A methionine on one of the target's strands lay beneath both helices of the starting design, a 70-residue minibinder. The target was an AraC-type arabinose-binding/dimerisation domain-containing protein from Serratia. All structures and binding effects here were computed, and none was measured.

Target sequence: MKLHSERLLHAKKHLTPWHQHQQGQVYLLSHGMMMLETAGQQWAMTAGNLGWLPPHCPHQALACGKVIGWILYLPEACCNTLAATPRLTAANALSSALVERIAQFSAPLDMAQQRLVEVLLDEMRSEEAEPLQLPLPQDARLLKIAYGLLNDPANDRQQGEWAAWAGLSPAPLADALCRKPV

Starting binder: MTKEEKLELLDKIAEKIIEKYDKIIADIKKEIREKGSSPELEERLRSARKERAQLLIAVANRYKETLEEN

That methionine was target M33, touched by binder A14 and L56. Every mutation below was made in the binder, on the running best at the time.

The K12Q variant was predicted to bind about as well as the start. On helix 1, K12 had packed against target Q158 and hydrogen-bonded to it. Glutamine lay on target L149 instead, while binder I17 and K20 lost their hold on that leucine. This looked like an even trade, and K12 stayed.

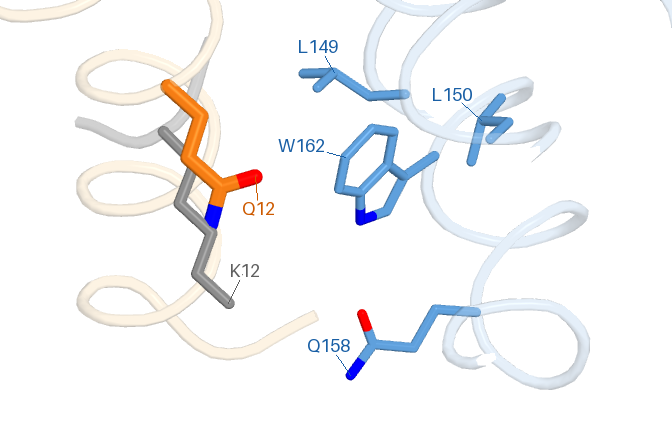
K12Q near target L149 and Q158, with the old side chain gray, the new one orange and target residues blue. Dashes in these pictures mark polar contacts in a single prediction; some don't hold up in repeat predictions, and the text doesn't count them.

The interaction made by K64S lost predicted strength against the running best. K64, on helix 2, had laid its carbon chain over target M35 and L62 and formed a salt bridge with target E37. The variant could not be placed reliably, but serine is presumably too short for either job. Lysine was retained.

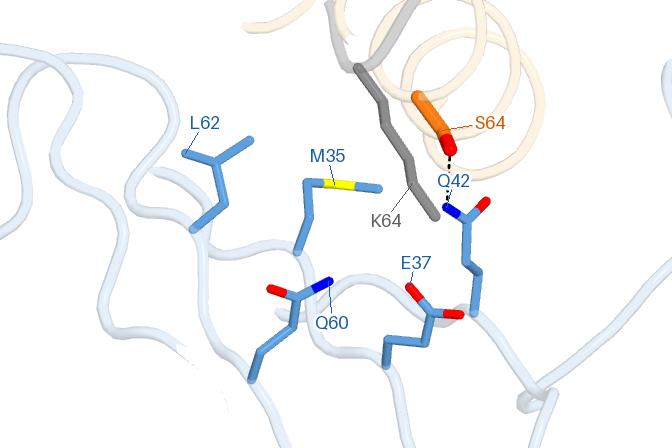
K64S beside target M35, E37 and L62.

Versus the running best, L9E was predicted to bind better, and it was carried forward. The helix 1 leucine had touched target W162, and glutamate reached both W162 and L150. Its carbon stem may have supplied the packing while its charged tip stayed in water.

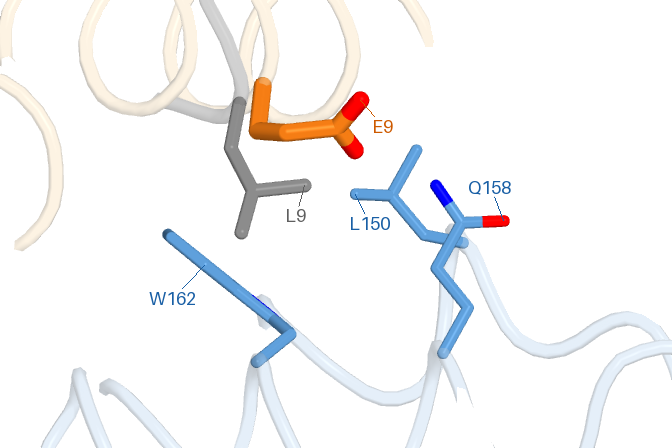
L9E with target L150, Q158 and W162.

K16E yielded a binder expected to grip just as firmly as the running best. K16, on helix 1, had rested on target L149 and L150. Glutamate kept only L150, while binder E9 picked up target Y147. Charge seemed to matter little here, and the mutation was left behind.

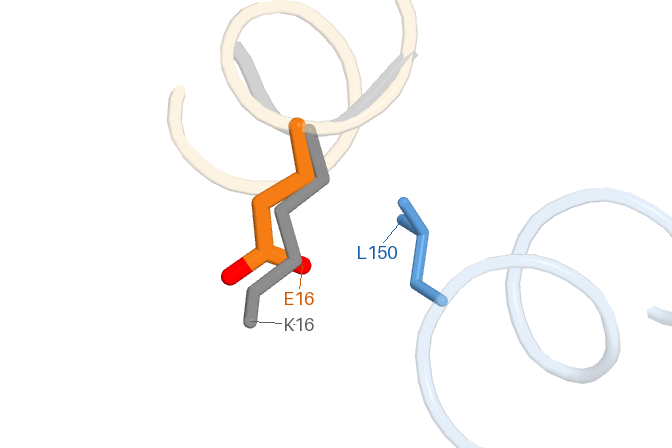
K16E beside target L150, with the old binder superimposed on the new pose.

When K6M was modeled, the complex was essentially unaffected. The lysine, early in helix 1, had leaned on target W165, whereas methionine found no lasting partner. That contact was apparently dispensable, and the running best stood.

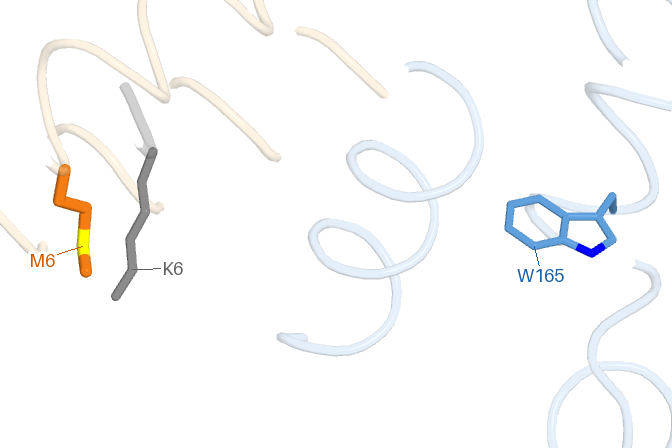
K6M near target W165.

The E4K+A14G+I17F+R44A variant was predicted to bind far worse and was discarded. Binder E4 and R44 had no stable contacts in the running best, while on helix 1 A14 sat on target M33 and I17 on target L149. No dependable pose emerged. Glycine could have loosened the helix, or phenylalanine crowded the interface, but this design could not separate them.

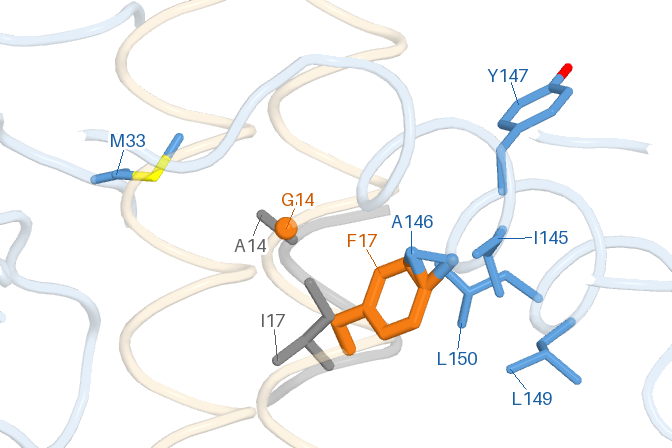
A14G and I17F near target M33, A146 and L149.

The interaction made by E4K alone kept the predicted strength of the running best. The pose moved, but neither side chain held a steady contact from this spot near the start of helix 1. That pointed to the other mutations, or their combination, as the cause of the previous loss. E4 stayed.

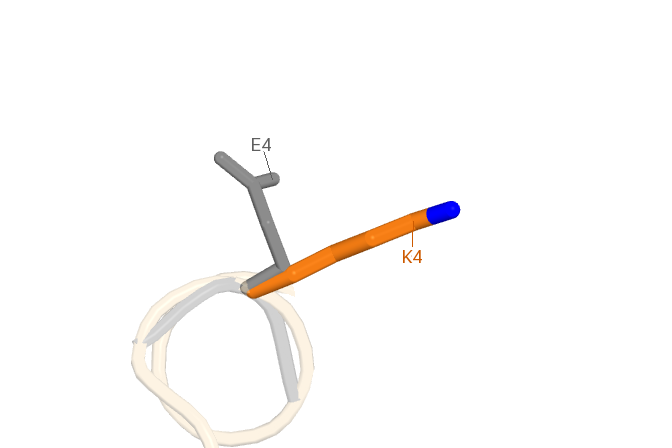
E4K, with the old binder superimposed on the new pose and no target residue close enough to draw.

Versus the running best, E9I+R44E+A53I+I57L was predicted to bind worse and was not kept. Binder E9 had packed on target L150 and W162, and R44 had been free. On helix 2, A53 grazed target P131 and Q133, and I57 lay against target Q42, W43, A44 and Q133. A bulky, branched residue at 53 might have been hard to fit, but the pose was uncertain and no mutation could be singled out.

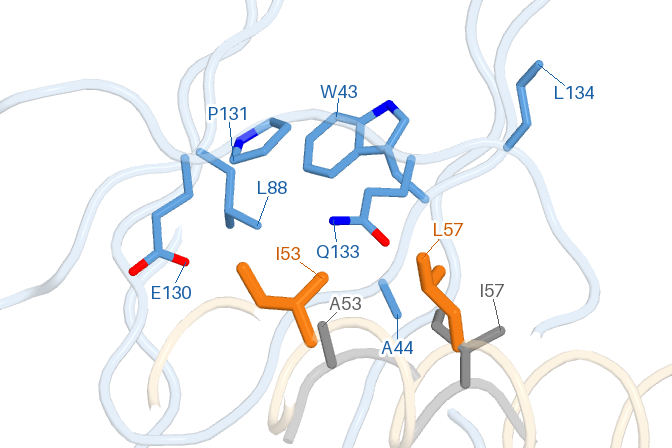
A53I and I57L near target W43, A44, P131 and Q133.

D11V yielded a binder expected to grip far more firmly, and it became the running best. Aspartate and valine alike only brushed target C64 and G65 from helix 1, so the contacts did not explain the gain. One possibility is that an uncharged side chain avoided the cost of stripping water from a carboxylate next to that loop.

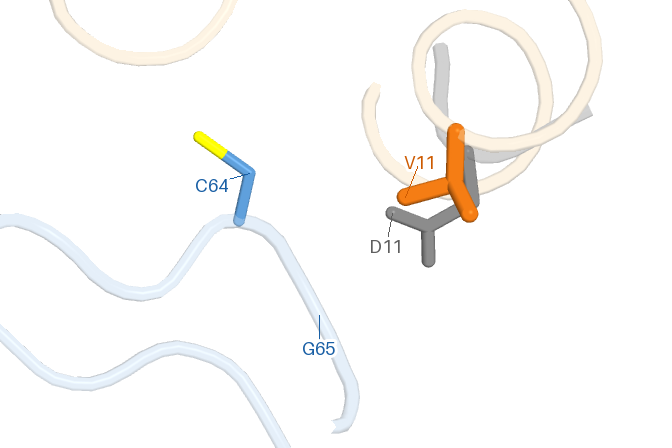
D11V beside target C64 and G65.

When I13V was modeled, the complex was about as stable as before. Valine at this helix 1 position kept isoleucine's contacts with target A146, Y147 and L150, as the pose shifted and binder E9 reached Y147. The patch seemed to tolerate a slightly smaller hydrophobic residue. I13 remained.

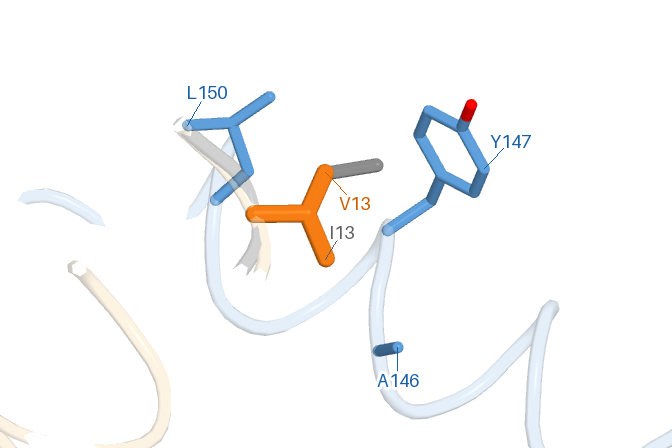
I13V against target A146, Y147 and L150, with the old binder superimposed on the new pose.

The I13V+L56Y+I57Y+Y63Q variant was predicted to bind far worse and was dropped. On helix 2, L56 had covered target M33 and A44, and I57 the strand around target W43. Binder Y63 had packed on target K13 and C64 and hydrogen-bonded to the backbone of target G65. The variant had no trustworthy pose. Since I13V alone was tolerated, crowding by the new tyrosines or loss of the Y63 ring seemed likelier causes.

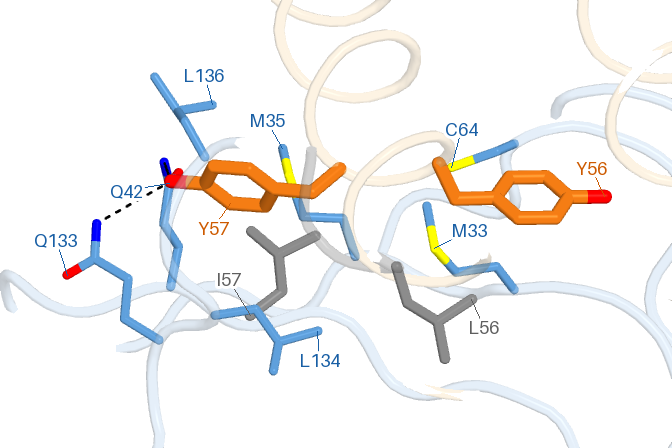
L56Y and I57Y near target M33, M35, Q42 and Q133.

The interaction made by S47A matched the predicted strength of the running best. Neither residue engaged the target steadily from this part of helix 2, so removing the hydroxyl presumably cost nothing. Serine stayed.

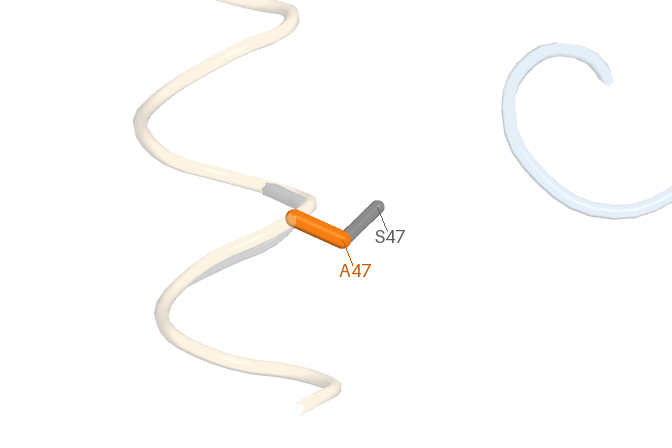
S47A, with the old binder superimposed on the new pose and no target residue within drawing range.

Versus the running best, E51M+Q54R+I57L+L67M was predicted to bind better, and all these helix 2 mutations were carried forward. Where E51 had no steady partner, methionine brushed target L142 and Q159. Q54 had skimmed target Q133 and L142, whereas arginine packed on target L134. Leucine at 57 kept isoleucine's partners and added target M35 and L134, and methionine at 67 added target L62 to the existing contact with target K13.

The pose also shifted, giving binder K20 a hydrogen bond to the backbone of target N155 and costing binder R49 its salt bridge with target E128. Broader nonpolar packing plausibly paid for this, though no single mutation could take the credit. I57L had also been in a losing combination, so its own effect remained unknown.

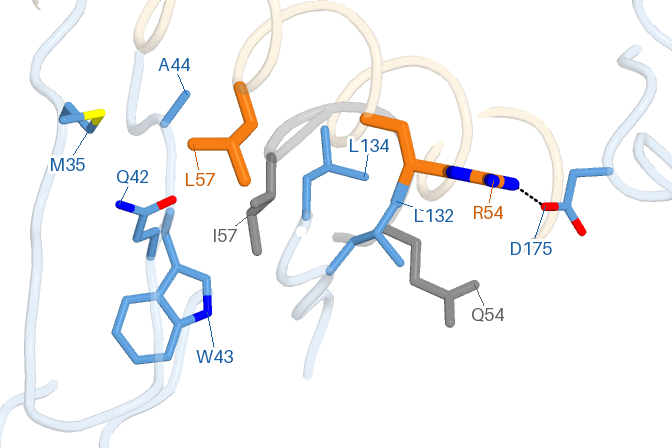
Q54R and I57L with target M35, Q42, W43, A44 and L134.

I17V+S47I+A48I+M67R yielded a binder expected to grip far less firmly, and it was set aside. Binder I17 had packed on target A146, S47 and A48 had just reached target A174 and L177 respectively, and M67 lay on target K13 and L62. The variant's placement was unreliable. Arginine near target K13 could have been repelled, and the added β-branched residues could have strained helix 2, but neither idea was tested alone.

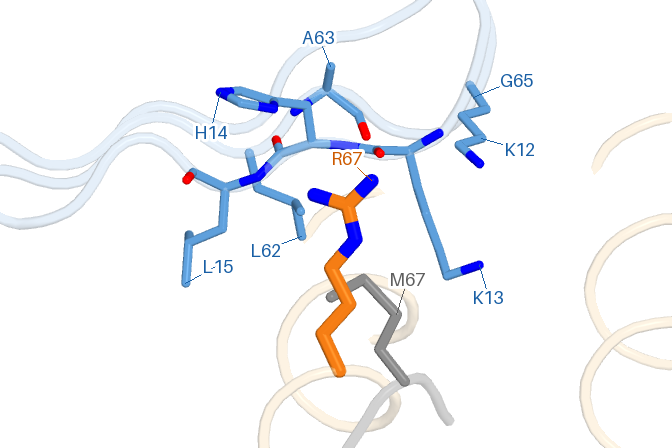
M67R near target K13 and L62, with the variant superimposed on the earlier design's pose.

When S47A was modeled in this newer background, the complex was again essentially unaffected. Alanine lost serine's faint contact with target A174. Binder L57 gained target Q138, and binder K20 lost its hydrogen bond to target N155, suggesting that bond was not essential. The running best was unchanged.

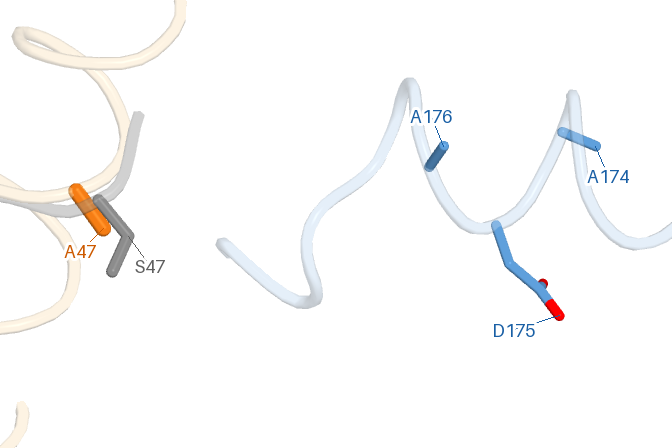
S47A near target A174, D175 and A176.

The R52K variant was predicted to bind about as well and was not adopted. On helix 2, R52 had hydrogen-bonded to target T46, whereas lysine only grazed target T46 and A47. Binder K50 meanwhile met target E130. Either the hydrogen bond contributed little or the new contact offset its loss.

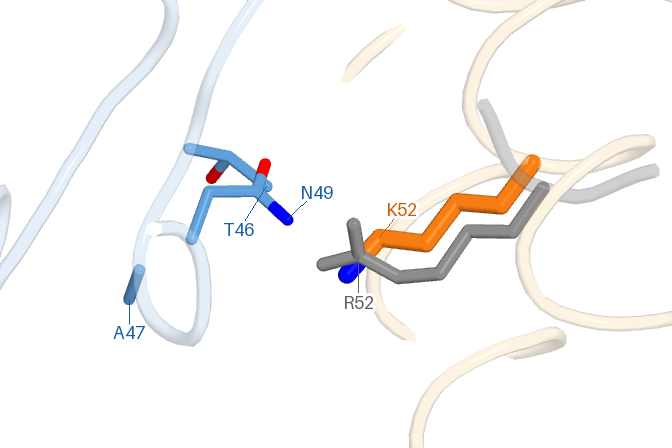
R52K beside target T46, A47 and N49.

The best design overall was L9E+D11V+E51M+Q54R+I57L+L67M. It was predicted to bind far better than the start, with a confidently modeled interface.

Final binder: MTKEEKLEELVKIAEKIIEKYDKIIADIKKEIREKGSSPELEERLRSARKMRARLLLAVANRYKETMEEN

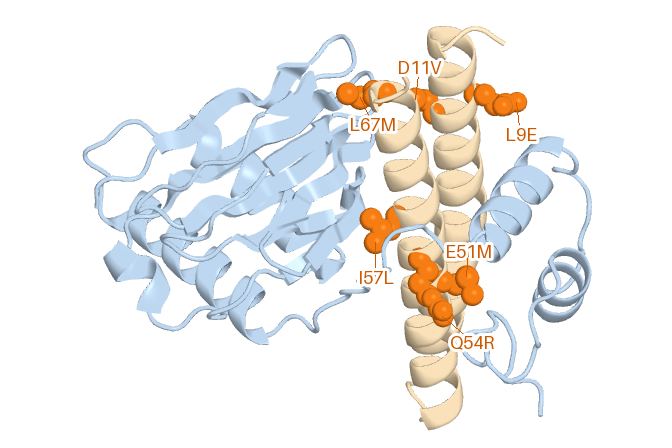
The final complex, with the target pale blue, the binder pale orange and side chains that differ from the start as orange spheres.

The predictions favored a largely nonpolar face spanning two target surfaces. Binder A14, L56, L57 and A60 covered the strands around target M33, M35 and W43, while binder I13, I17 and L55 met the helix running from target L142 to L150. Small or medium aliphatic residues suited these positions. At the edge, the clearest preference was a long, positive side chain at binder 64, able to cover target M35 and L62 and reach E37. Single mutations also favored valine over aspartate at 11 and glutamate over leucine at 9. Binder M51, R54, L57 and M67 were supported only as a set, while 4, 6, 12, 16, 47 and 52 tolerated the substitutions tried.

The main things to avoid were serine at binder 64 and aspartate at 11. Combinations that put aromatics at 17, 56 or 57, glycine at 14, glutamine in place of Y63 or arginine at 67 also fared badly in the models, although none of those changes was isolated.